# Minibinder design against an Actinomycetes nucleotidyltransferase domain

A tyrosine projecting from a helix was the landmark of the site on this target, a nucleotidyltransferase domain-containing protein from an Actinomycetes bacterium. The site also took in several strands, with both hydrophobic and acidic side chains.

Target sequence: MEIAFGPVPLLKAAFEHISGVEAAAIFGSWAHRTLGRPGAPPADIDVLVVGTPDPAQIYDACSRVGATLRRQVNPTILTSHEWNQRTPFLDEVRRGGLLAIAGNLDEDSKE

Starting minibinder, 90 residues: NSEEILRILRDILAEVLEEAKKNPKDFKFTPRVKKEIARKLKEEIGLELSEEKLDIAAEYAGRAYKRLKRAGFDFEIVLRNLTDQVYPHL

Structure prediction before any mutation:
Amino acid sequence: MEIAFGPVPLLKAAFEHISGVEAAAIFGSWAHRTLGRPGAPPADIDVLVVGTPDPAQIYDACSRVGATLRRQVNPTILTSHEWNQRTPFLDEVRRGGLLAIAGNLDEDSKE
Amino acid sequence: NSEEILRILRDILAEVLEEAKKNPKDFKFTPRVKKEIARKLKEEIGLELSEEKLDIAAEYAGRAYKRLKRAGFDFEIVLRNLTDQVYPHL
Repeated sequence: MEIAFGPVPLLKAAFEHISGVEAAAIFGSWAHRTLGRPGAPPADIDVLVVGTPDPAQIYDACSRVGATLRRQVNPTILTSHEWNQRTPFLDEVRRGGLLAIAGNLDEDSKE
Repeated sequence: NSEEILRILRDILAEVLEEAKKNPKDFKFTPRVKKEIARKLKEEIGLELSEEKLDIAAEYAGRAYKRLKRAGFDFEIVLRNLTDQVYPHL
């Protein structure tokens, strides 16, 4: 996969002007394949968005990027509180690897 | 009025999601959502959507449900994201 023409640069640009996005990343099979884990070629691009953005802006941006890539881009929006919960699923998302789009989802509290 | 539509939609989706959890193998999510949207909007606020709009809204609900279910997110995250994806089609 070519990062320069792949989903990360496009999503970074699409999300750049959306207020309320505290962090965002690609997760799931697309991220796993990009990070070298074996598996079937990914069809969809799963995107995690943390913050309080207007959902319509996120869905519109993902739809535009998806049209360019000829793939579905599937956002799921979480609050910061929800992302910080320790559930088996979210722990697996953290361990499975993330491709950063905005902010930093991998950082511990560093401030 | 849009706040009422959002509340009604969220309530419908919460109920249908709970039903789907109880019968995951045989539950027909899309048709159930279509039926409940039509019924509840008419009963609670007198709004009758065309059959075409009902089909579109239910189809988006069904597609989003399958995706969100596969991902493994918690109920509240699924409910909110599902509501936000369906609402623009009402």

All structures and binding effects described here were computed, and confirming them would take experiments.

The starting binder used helix 3, helix 4 and the loop between them. On helix 3, Arg67 lay against target Asn74 and Leu68 against target Thr76, while the loop's Phe73 nestled among target Phe27, Leu48, Thr76, Leu78 and Phe89. On helix 4, binder Ile77 touched target Leu78 and Glu82. Binder Arg80 and Asn81 both hydrogen-bonded to the backbone of target Ile77, and Arg80 formed a salt bridge with target Glu82. Binder Asn81 and Gln85 met the landmark tyrosine, target Tyr59, and binder Asp84 rested on target Pro55.

Each mutant was built on and compared with the current lead, initially this starting design.

## 1. Arg67Ser/Ile77Tyr

Arg67Ser/Ile77Tyr ranked far worse than the starting design, and the mutant could not be placed reliably on the target. Serine was probably too short to reach target Asn74 as arginine had, and tyrosine may have crowded target Leu78 and Glu82. Either mutation could have been responsible.

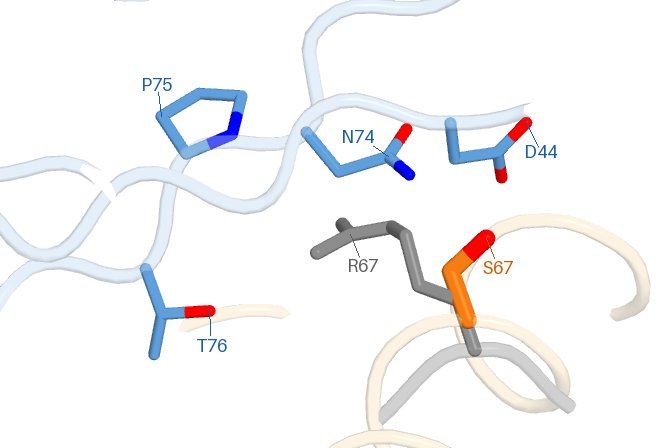
Arg67Ser, laid onto the earlier design's pose near target Asp44, Asn74, Pro75 and Thr76, with the old side chain gray, the new one orange and target residues blue. The close-ups each come from a single predicted structure, whose polar contacts are dashed; the discussion ignores those that don't recur across predictions.

## 2. Arg67Ser/Ile77Ala/Asp84His

The modelled interaction became much weaker with Arg67Ser/Ile77Ala/Asp84His, and no dependable complex emerged. Alanine presumably covered less of target Leu78 than isoleucine had, but the residues facing target Asn74 and Pro55 changed too, so the cause was not isolated.

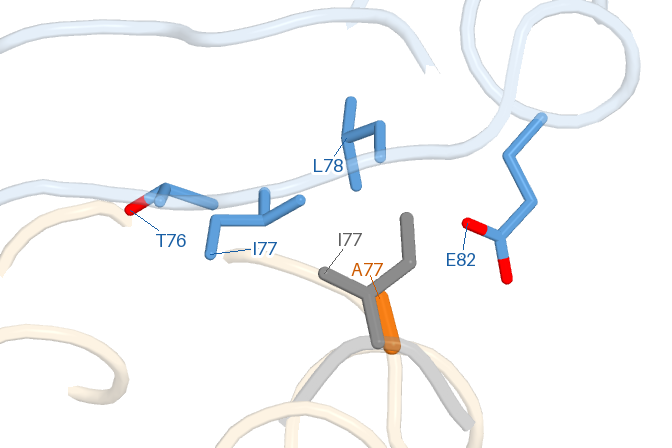
Ile77Ala beside target Thr76, Ile77, Leu78 and Glu82.

## 3. Arg70Phe/Asp74Tyr

Arg70Phe/Asp74Tyr was predicted to be strongly deleterious. Binder Arg70, on helix 3, had made no steady contact, and Asp74, in the loop, had only grazed target Gln85 and Thr87. Yet exchanging these charges for aromatic rings left the binding mode uncertain, which the contacts did not explain.

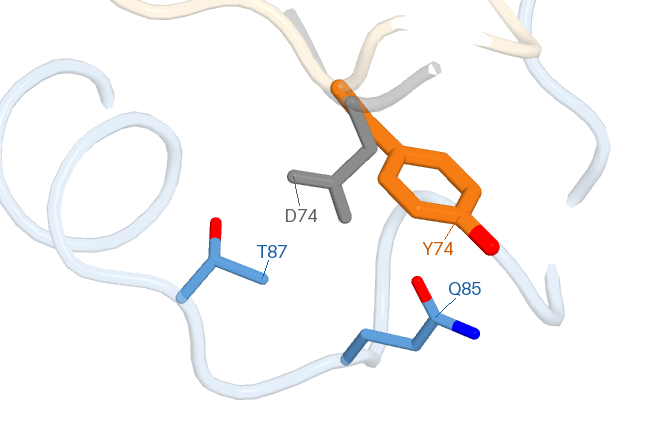
Asp74Tyr with target Gln85 and Thr87.

## 4. Leu68Met/Asp74Ile

The Leu68Met/Asp74Ile mutant was predicted to bind far more weakly and had no well-defined orientation. A more flexible side chain replaced the leucine against target Thr76, and a branched hydrophobe replaced the loop aspartate. Aspartate often stabilizes turns, so its loss may have distorted the loop here and in mutant 3.

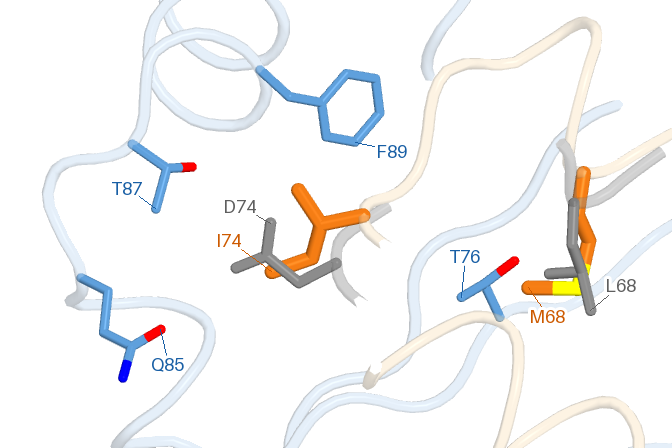
Leu68Met/Asp74Ile near target Thr76, Gln85, Thr87 and Phe89.

## 5. Arg63Gln/Asn81Met

With Arg63Gln/Asn81Met, the design ranked much worse, and its placement became unreliable. Binder Arg63, on helix 3, had no stable partner, whereas Asn81 had hydrogen-bonded to target Tyr59 and the backbone of target Ile77. Methionine lacks asparagine's amide, making that mutation the likelier cause.

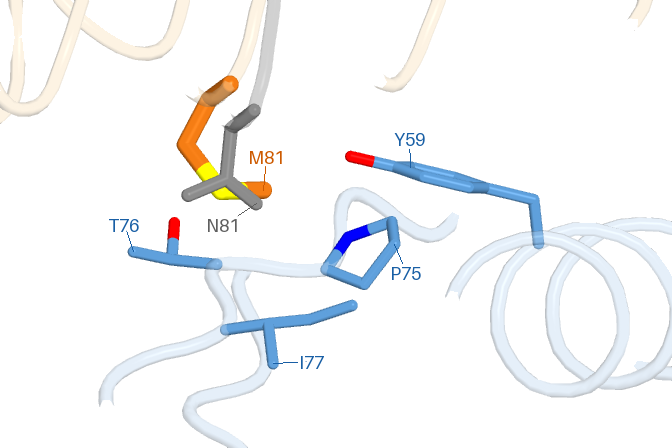
Asn81Met among target Tyr59, Pro75, Thr76 and Ile77.

## 6. Phe73Leu/Ile77Thr

Phe73Leu/Ile77Thr greatly weakened the modelled interaction, leaving no trustworthy structure of the complex. Both original side chains had touched target Leu78, and the phenylalanine had also reached target Phe27 and Phe89. Shrinking both, and making one polar, probably removed too much hydrophobic surface.

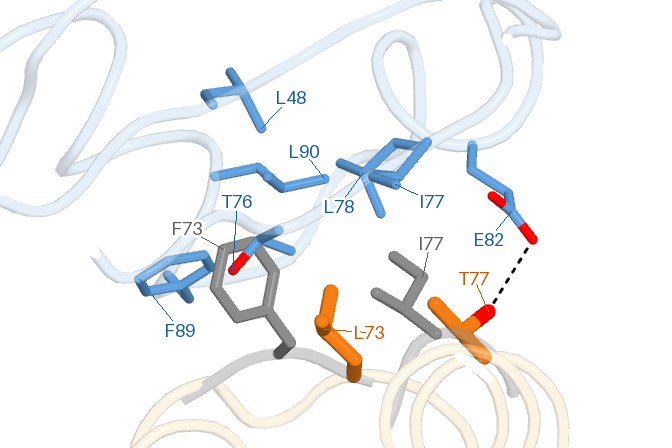
Phe73Leu/Ile77Thr with target Leu48, Thr76, Leu78, Glu82 and Phe89.

## 7. Arg63Ile/Ile77Gln

Much weaker binding was predicted for Arg63Ile/Ile77Gln, which found no convincing position on the target. Binder Arg63 had contributed no lasting contact, but glutamine at 77 put a polar amide where isoleucine had covered target Leu78. Together with the tyrosine, alanine and threonine mutants, this suggested that both shape and hydrophobicity mattered there.

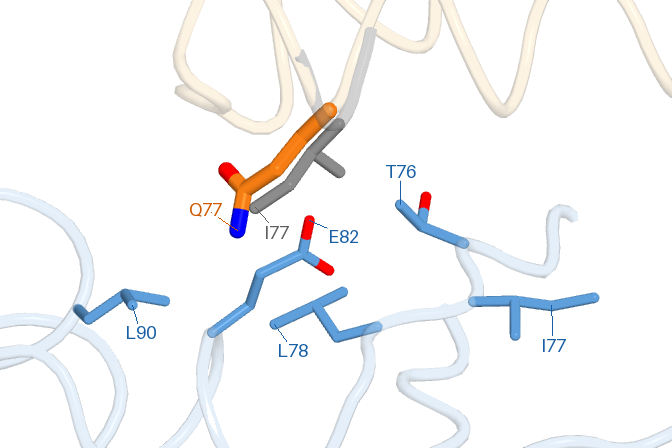
Ile77Gln, laid onto the earlier design's pose, beside target Ile77, Leu78, Glu82 and Leu90.

## 8. Asp55Thr/Ala71Arg

Asp55Thr/Ala71Arg, both on helix 3, ranked better and became the current lead. Binder Ala71 had only brushed target Phe89, whereas arginine lay against target Phe27 and Phe89 and formed a salt bridge with target Asp46. Its long chain and flat, positive tip seemed well suited to aromatic rings beside an acid. Binder position 55 made no steady contact before or after, so arginine was the more plausible contributor, though it was not tested alone.

The gain came even though binder Phe73 lost touch with target Phe27 and Leu48, and binder Asn81 lost a backbone hydrogen bond to target Tyr59.

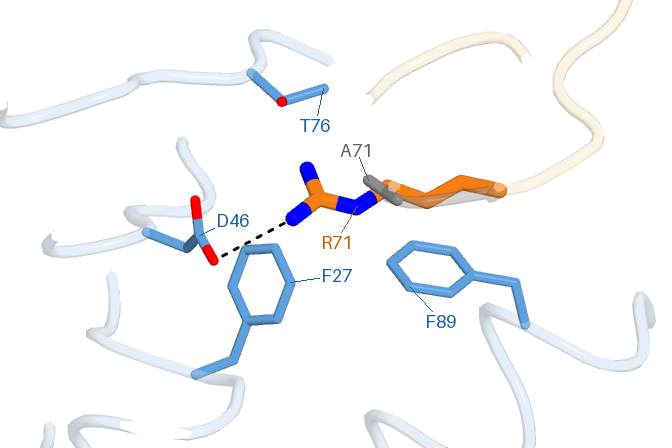
Ala71Arg with target Phe27, Asp46, Thr76 and Phe89.

## 9. Arg67Tyr/Arg80Tyr/Asn81Gln

Arg67Tyr/Arg80Tyr/Asn81Gln ranked far worse than the new lead and gave no reliable complex. Tyrosine could not reproduce the salt bridge from binder Arg80 to target Glu82, and the longer glutamine may have misaligned the hydrogen bond to the backbone of target Ile77. Replacing the arginine beside target Asn74 could also have contributed.

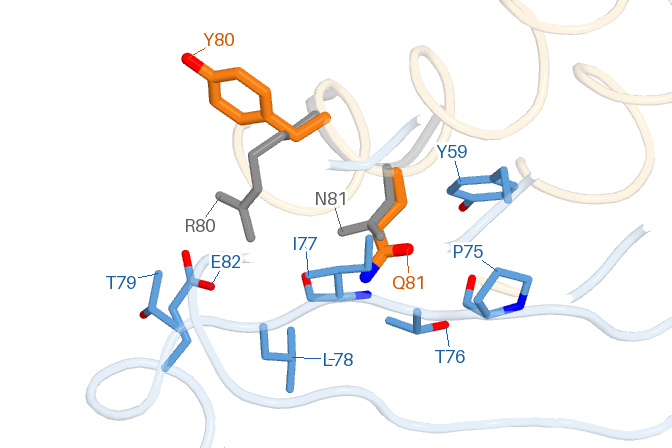
Arg80Tyr/Asn81Gln, laid onto the earlier design's pose, near target Tyr59, Thr76, Ile77 and Glu82.

## 10. Tyr60Met/Arg67Lys/Arg80Met

The prediction for Tyr60Met/Arg67Lys/Arg80Met was strongly deleterious, with the binding mode unresolved. Binder Tyr60, on helix 3, had no consistent contact, and lysine kept the charge near target Asn74. Suspicion therefore fell mainly on methionine at 80, which could replace neither arginine's salt bridge nor its hydrogen bond.

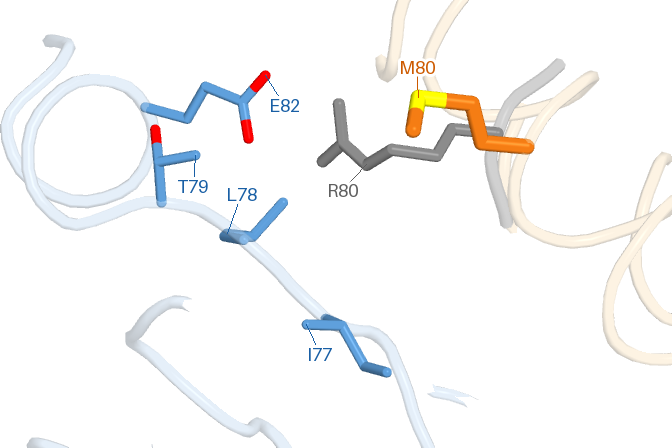
Arg80Met, laid onto the earlier design's pose, beside target Ile77, Leu78, Thr79 and Glu82.

## 11. Arg71His/Phe73Met

Arg71His/Phe73Met was predicted to bind more weakly. Histidine still touched target Phe89 but lost target Phe27 and the salt bridge to Asp46, as might be expected of a shorter, mostly neutral residue. Methionine kept target Thr76 and Phe89 but lost Leu78, and binder Ile77 parted from target Glu82.

Binder Arg63 now reached target Gln72, binder Asp74 met target Thr87, and binder Asn81 regained its backbone hydrogen bond to target Tyr59, but these apparently did not compensate.

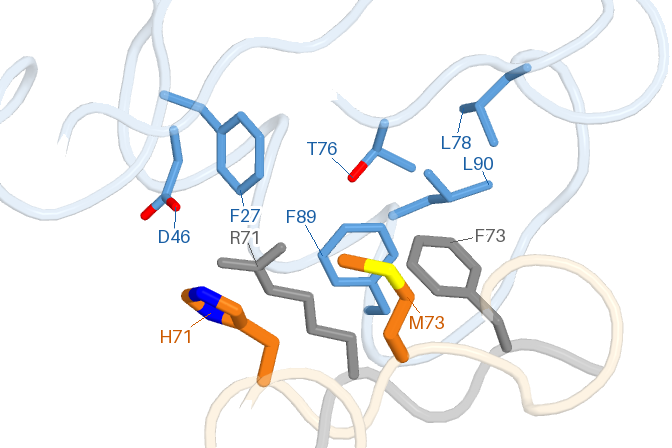
Arg71His/Phe73Met among target Phe27, Asp46, Thr76, Leu78 and Phe89.

## 12. Tyr60Arg/Phe73Ala

Tyr60Arg/Phe73Ala made the modelled interaction much weaker. Neither residue at binder position 60 engaged the target steadily. Alanine at 73 retained target Phe89 but gave up Thr76 and Leu78. Although binder Ile77 gained contact with target Phe89, removing the ring probably left this hydrophobic patch underfilled.

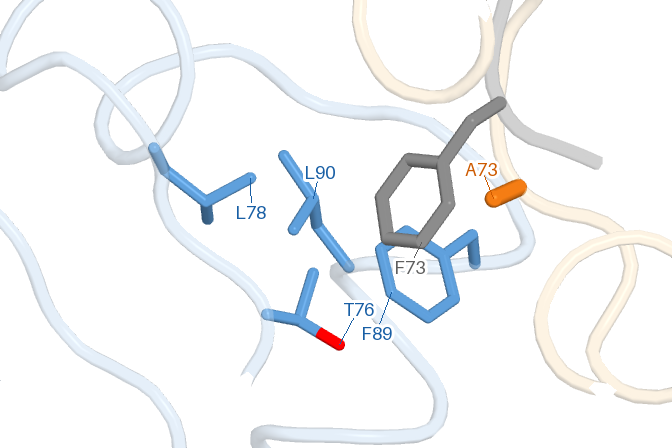
Phe73Ala with target Thr76, Leu78, Phe89 and Leu90.

## 13. Leu68Thr/Arg71Val/Arg80Ile

The Leu68Thr/Arg71Val/Arg80Ile mutant ranked far worse and could not be positioned with confidence. Binder Leu68 only skimmed target Thr76 in the current lead, so the larger cost probably came from replacing the arginines. Valine and isoleucine offered no charge to pair with target Asp46 and Glu82.

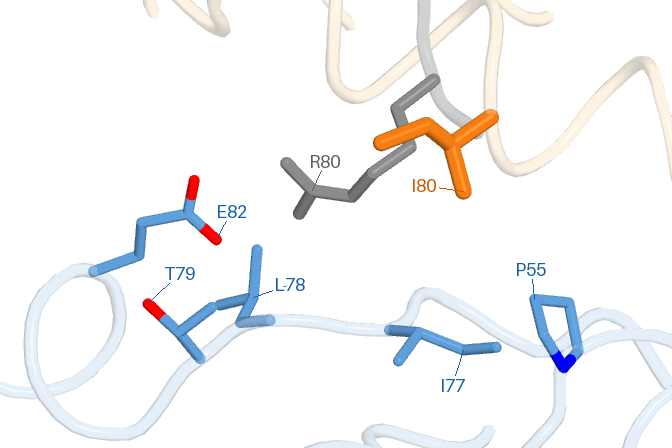
Arg80Ile, laid onto the earlier design's pose, near target Pro55, Ile77, Leu78 and Glu82.

## 14. Val78Ile/Gln85Leu

Val78Ile/Gln85Leu, both on helix 4, was predicted to bind more tightly and was carried forward as the current lead. Binder Gln85 had both leaned on and hydrogen-bonded to target Tyr59, and leucine kept only the nonpolar contact. Covering the ring may have been worth more than the hydrogen bond. Binder position 78 had no steady target contact in either form, although isoleucine might have helped within the binder.

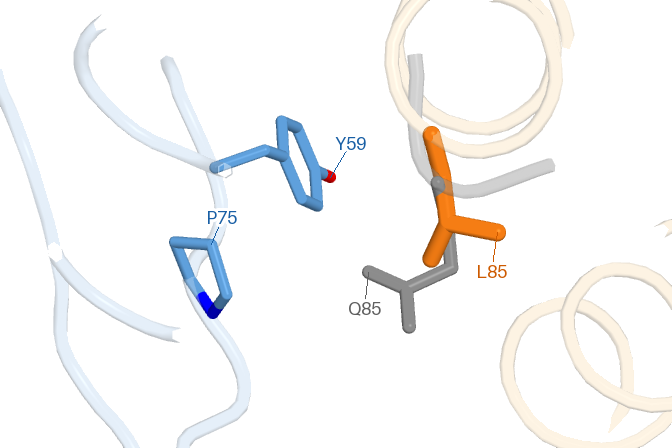
Gln85Leu beside target Tyr59 and Pro75.

## 15. Asp11Gly/Leu49Val/Pro88Val

Asp11Gly/Leu49Val/Pro88Val was predicted to be beneficial, and all three mutations entered the current lead. Binder Pro88 had made no lasting contact, but valine settled against target Ala56 and Tyr59, extending the hydrophobic face of helix 4. Removing proline may also have steadied that helix. The mutations at 11, in helix 1, and 49, in a loop, added no target contacts, though indirect effects could not be excluded.

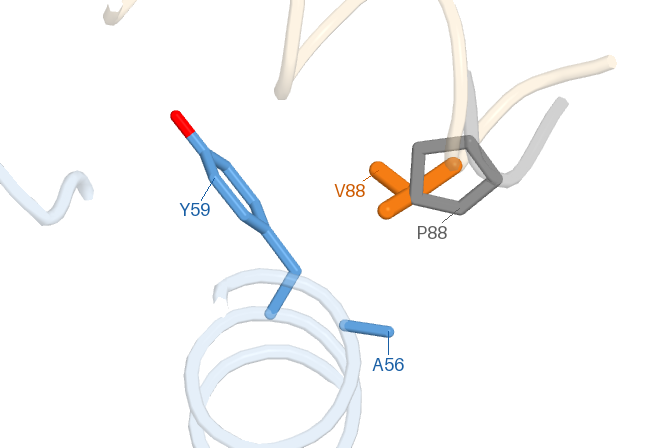
Pro88Val with target Ala56 and Tyr59.

## 16. Phe27Thr/Phe73Trp

Phe27Thr/Phe73Trp ranked much worse than the current lead. Binder position 27, in a loop, had no regular target partner before or after. Tryptophan kept phenylalanine's contacts with target Thr76, Leu78, Phe89 and Leu90 and added target Phe27 and Leu48, while binder Asn81 gained target Thr76.

However, binder Arg71 no longer lay against target Phe27 and Phe89, and binder Val88 exchanged target Tyr59 for Pro55. The larger ring may have displaced its neighbors, or the threonine may have disturbed the binder's fold.

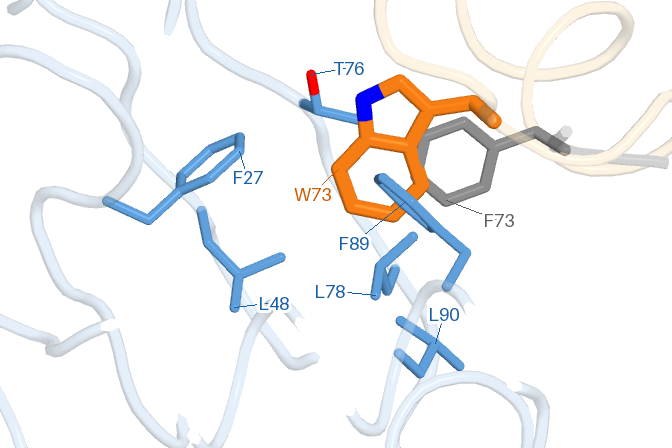
Phe73Trp among target Phe27, Leu48, Thr76, Leu78, Phe89 and Leu90.

## 17. Asp84Glu/Leu85Met

The modelled interaction got weaker with Asp84Glu/Leu85Met. On helix 4, glutamate still rested on target Pro55 and methionine on target Tyr59, so the contacts did not account for the decline. The longer, more flexible side chains may have cost more to hold in place.

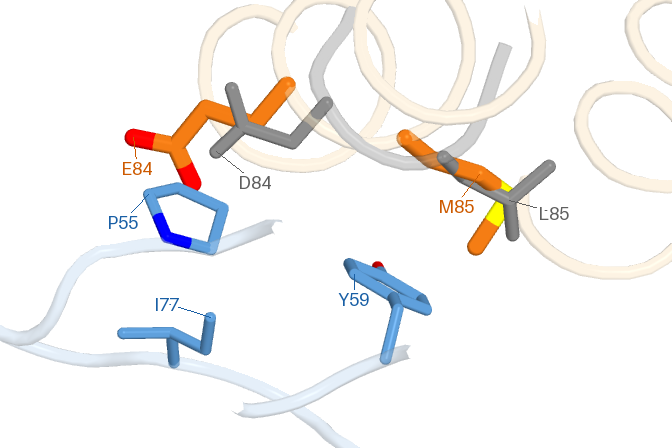
Asp84Glu/Leu85Met near target Pro55, Tyr59 and Ile77.

## 18. Asn1Ser/Lys21Met

Asn1Ser/Lys21Met was predicted to be roughly neutral and was not kept. Neither the binder's first residue nor position 21, in helix 1, held a target contact before or after, consistent with the lack of effect.

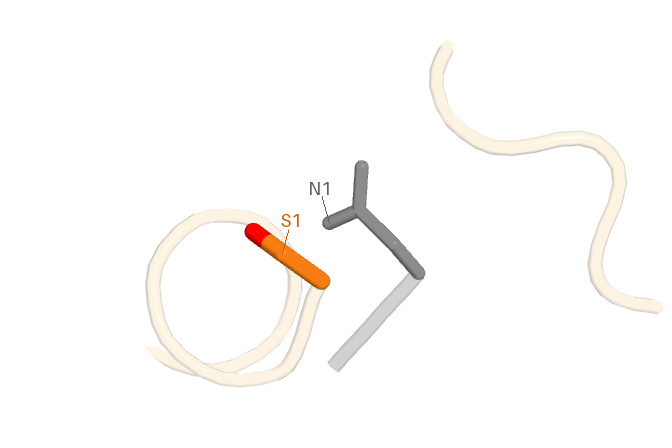
Asn1Ser, with no target residue close enough to be drawn.

## The final design

Mutant 15 was the best design overall and ranked far better than the start. It carried Asp11Gly/Leu49Val/Asp55Thr/Ala71Arg/Val78Ile/Gln85Leu/Pro88Val.

Final sequence: NSEEILRILRGILAEVLEEAKKNPKDFKFTPRVKKEIARKLKEEIGLEVSEEKLTIAAEYAGRAYKRLKRRGFDFEIILRNLTDLVYVHL

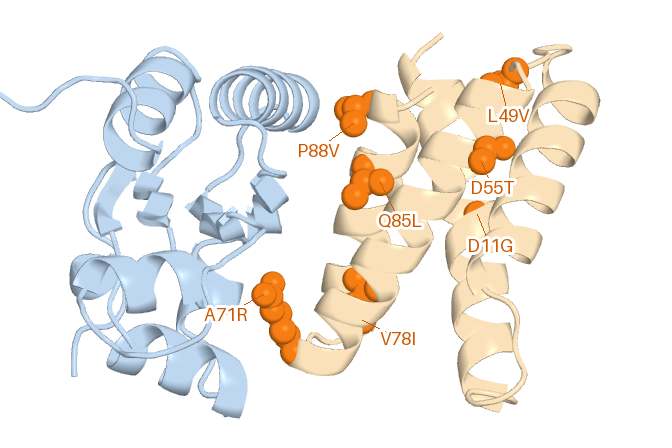
The whole final complex, with the target pale blue, the binder pale orange and side chains that differ from the start as orange spheres.

## What this target wants from a binder

Every mutant combined mutations, so preferences at single positions were inferred. The predictions favored arginines opposite the target's acids: binder Arg71 pairing with target Asp46 beside Phe27 and Phe89, and binder Arg80 pairing with target Glu82. Binder Arg80 and the short amide of Asn81 also supplied hydrogen bonds to the backbone of target Ile77.

For the hydrophobic patch around target Leu78, the predictions favored phenylalanine at binder position 73 and isoleucine at 77. Around target Tyr59, they favored branched aliphatic residues, leucine at binder position 85 and valine at 88. On less direct evidence, they supported keeping binder Arg67 against target Asn74, binder Asp84 against target Pro55, and Asp74 in the binder's loop.

The changes to avoid, by these predictions, were replacing the interface arginines or Asn81, making position 73 smaller or larger, making 77 small, polar or aromatic, putting a bulky hydrophobe at 74, and lengthening the side chains at 84 and 85 together.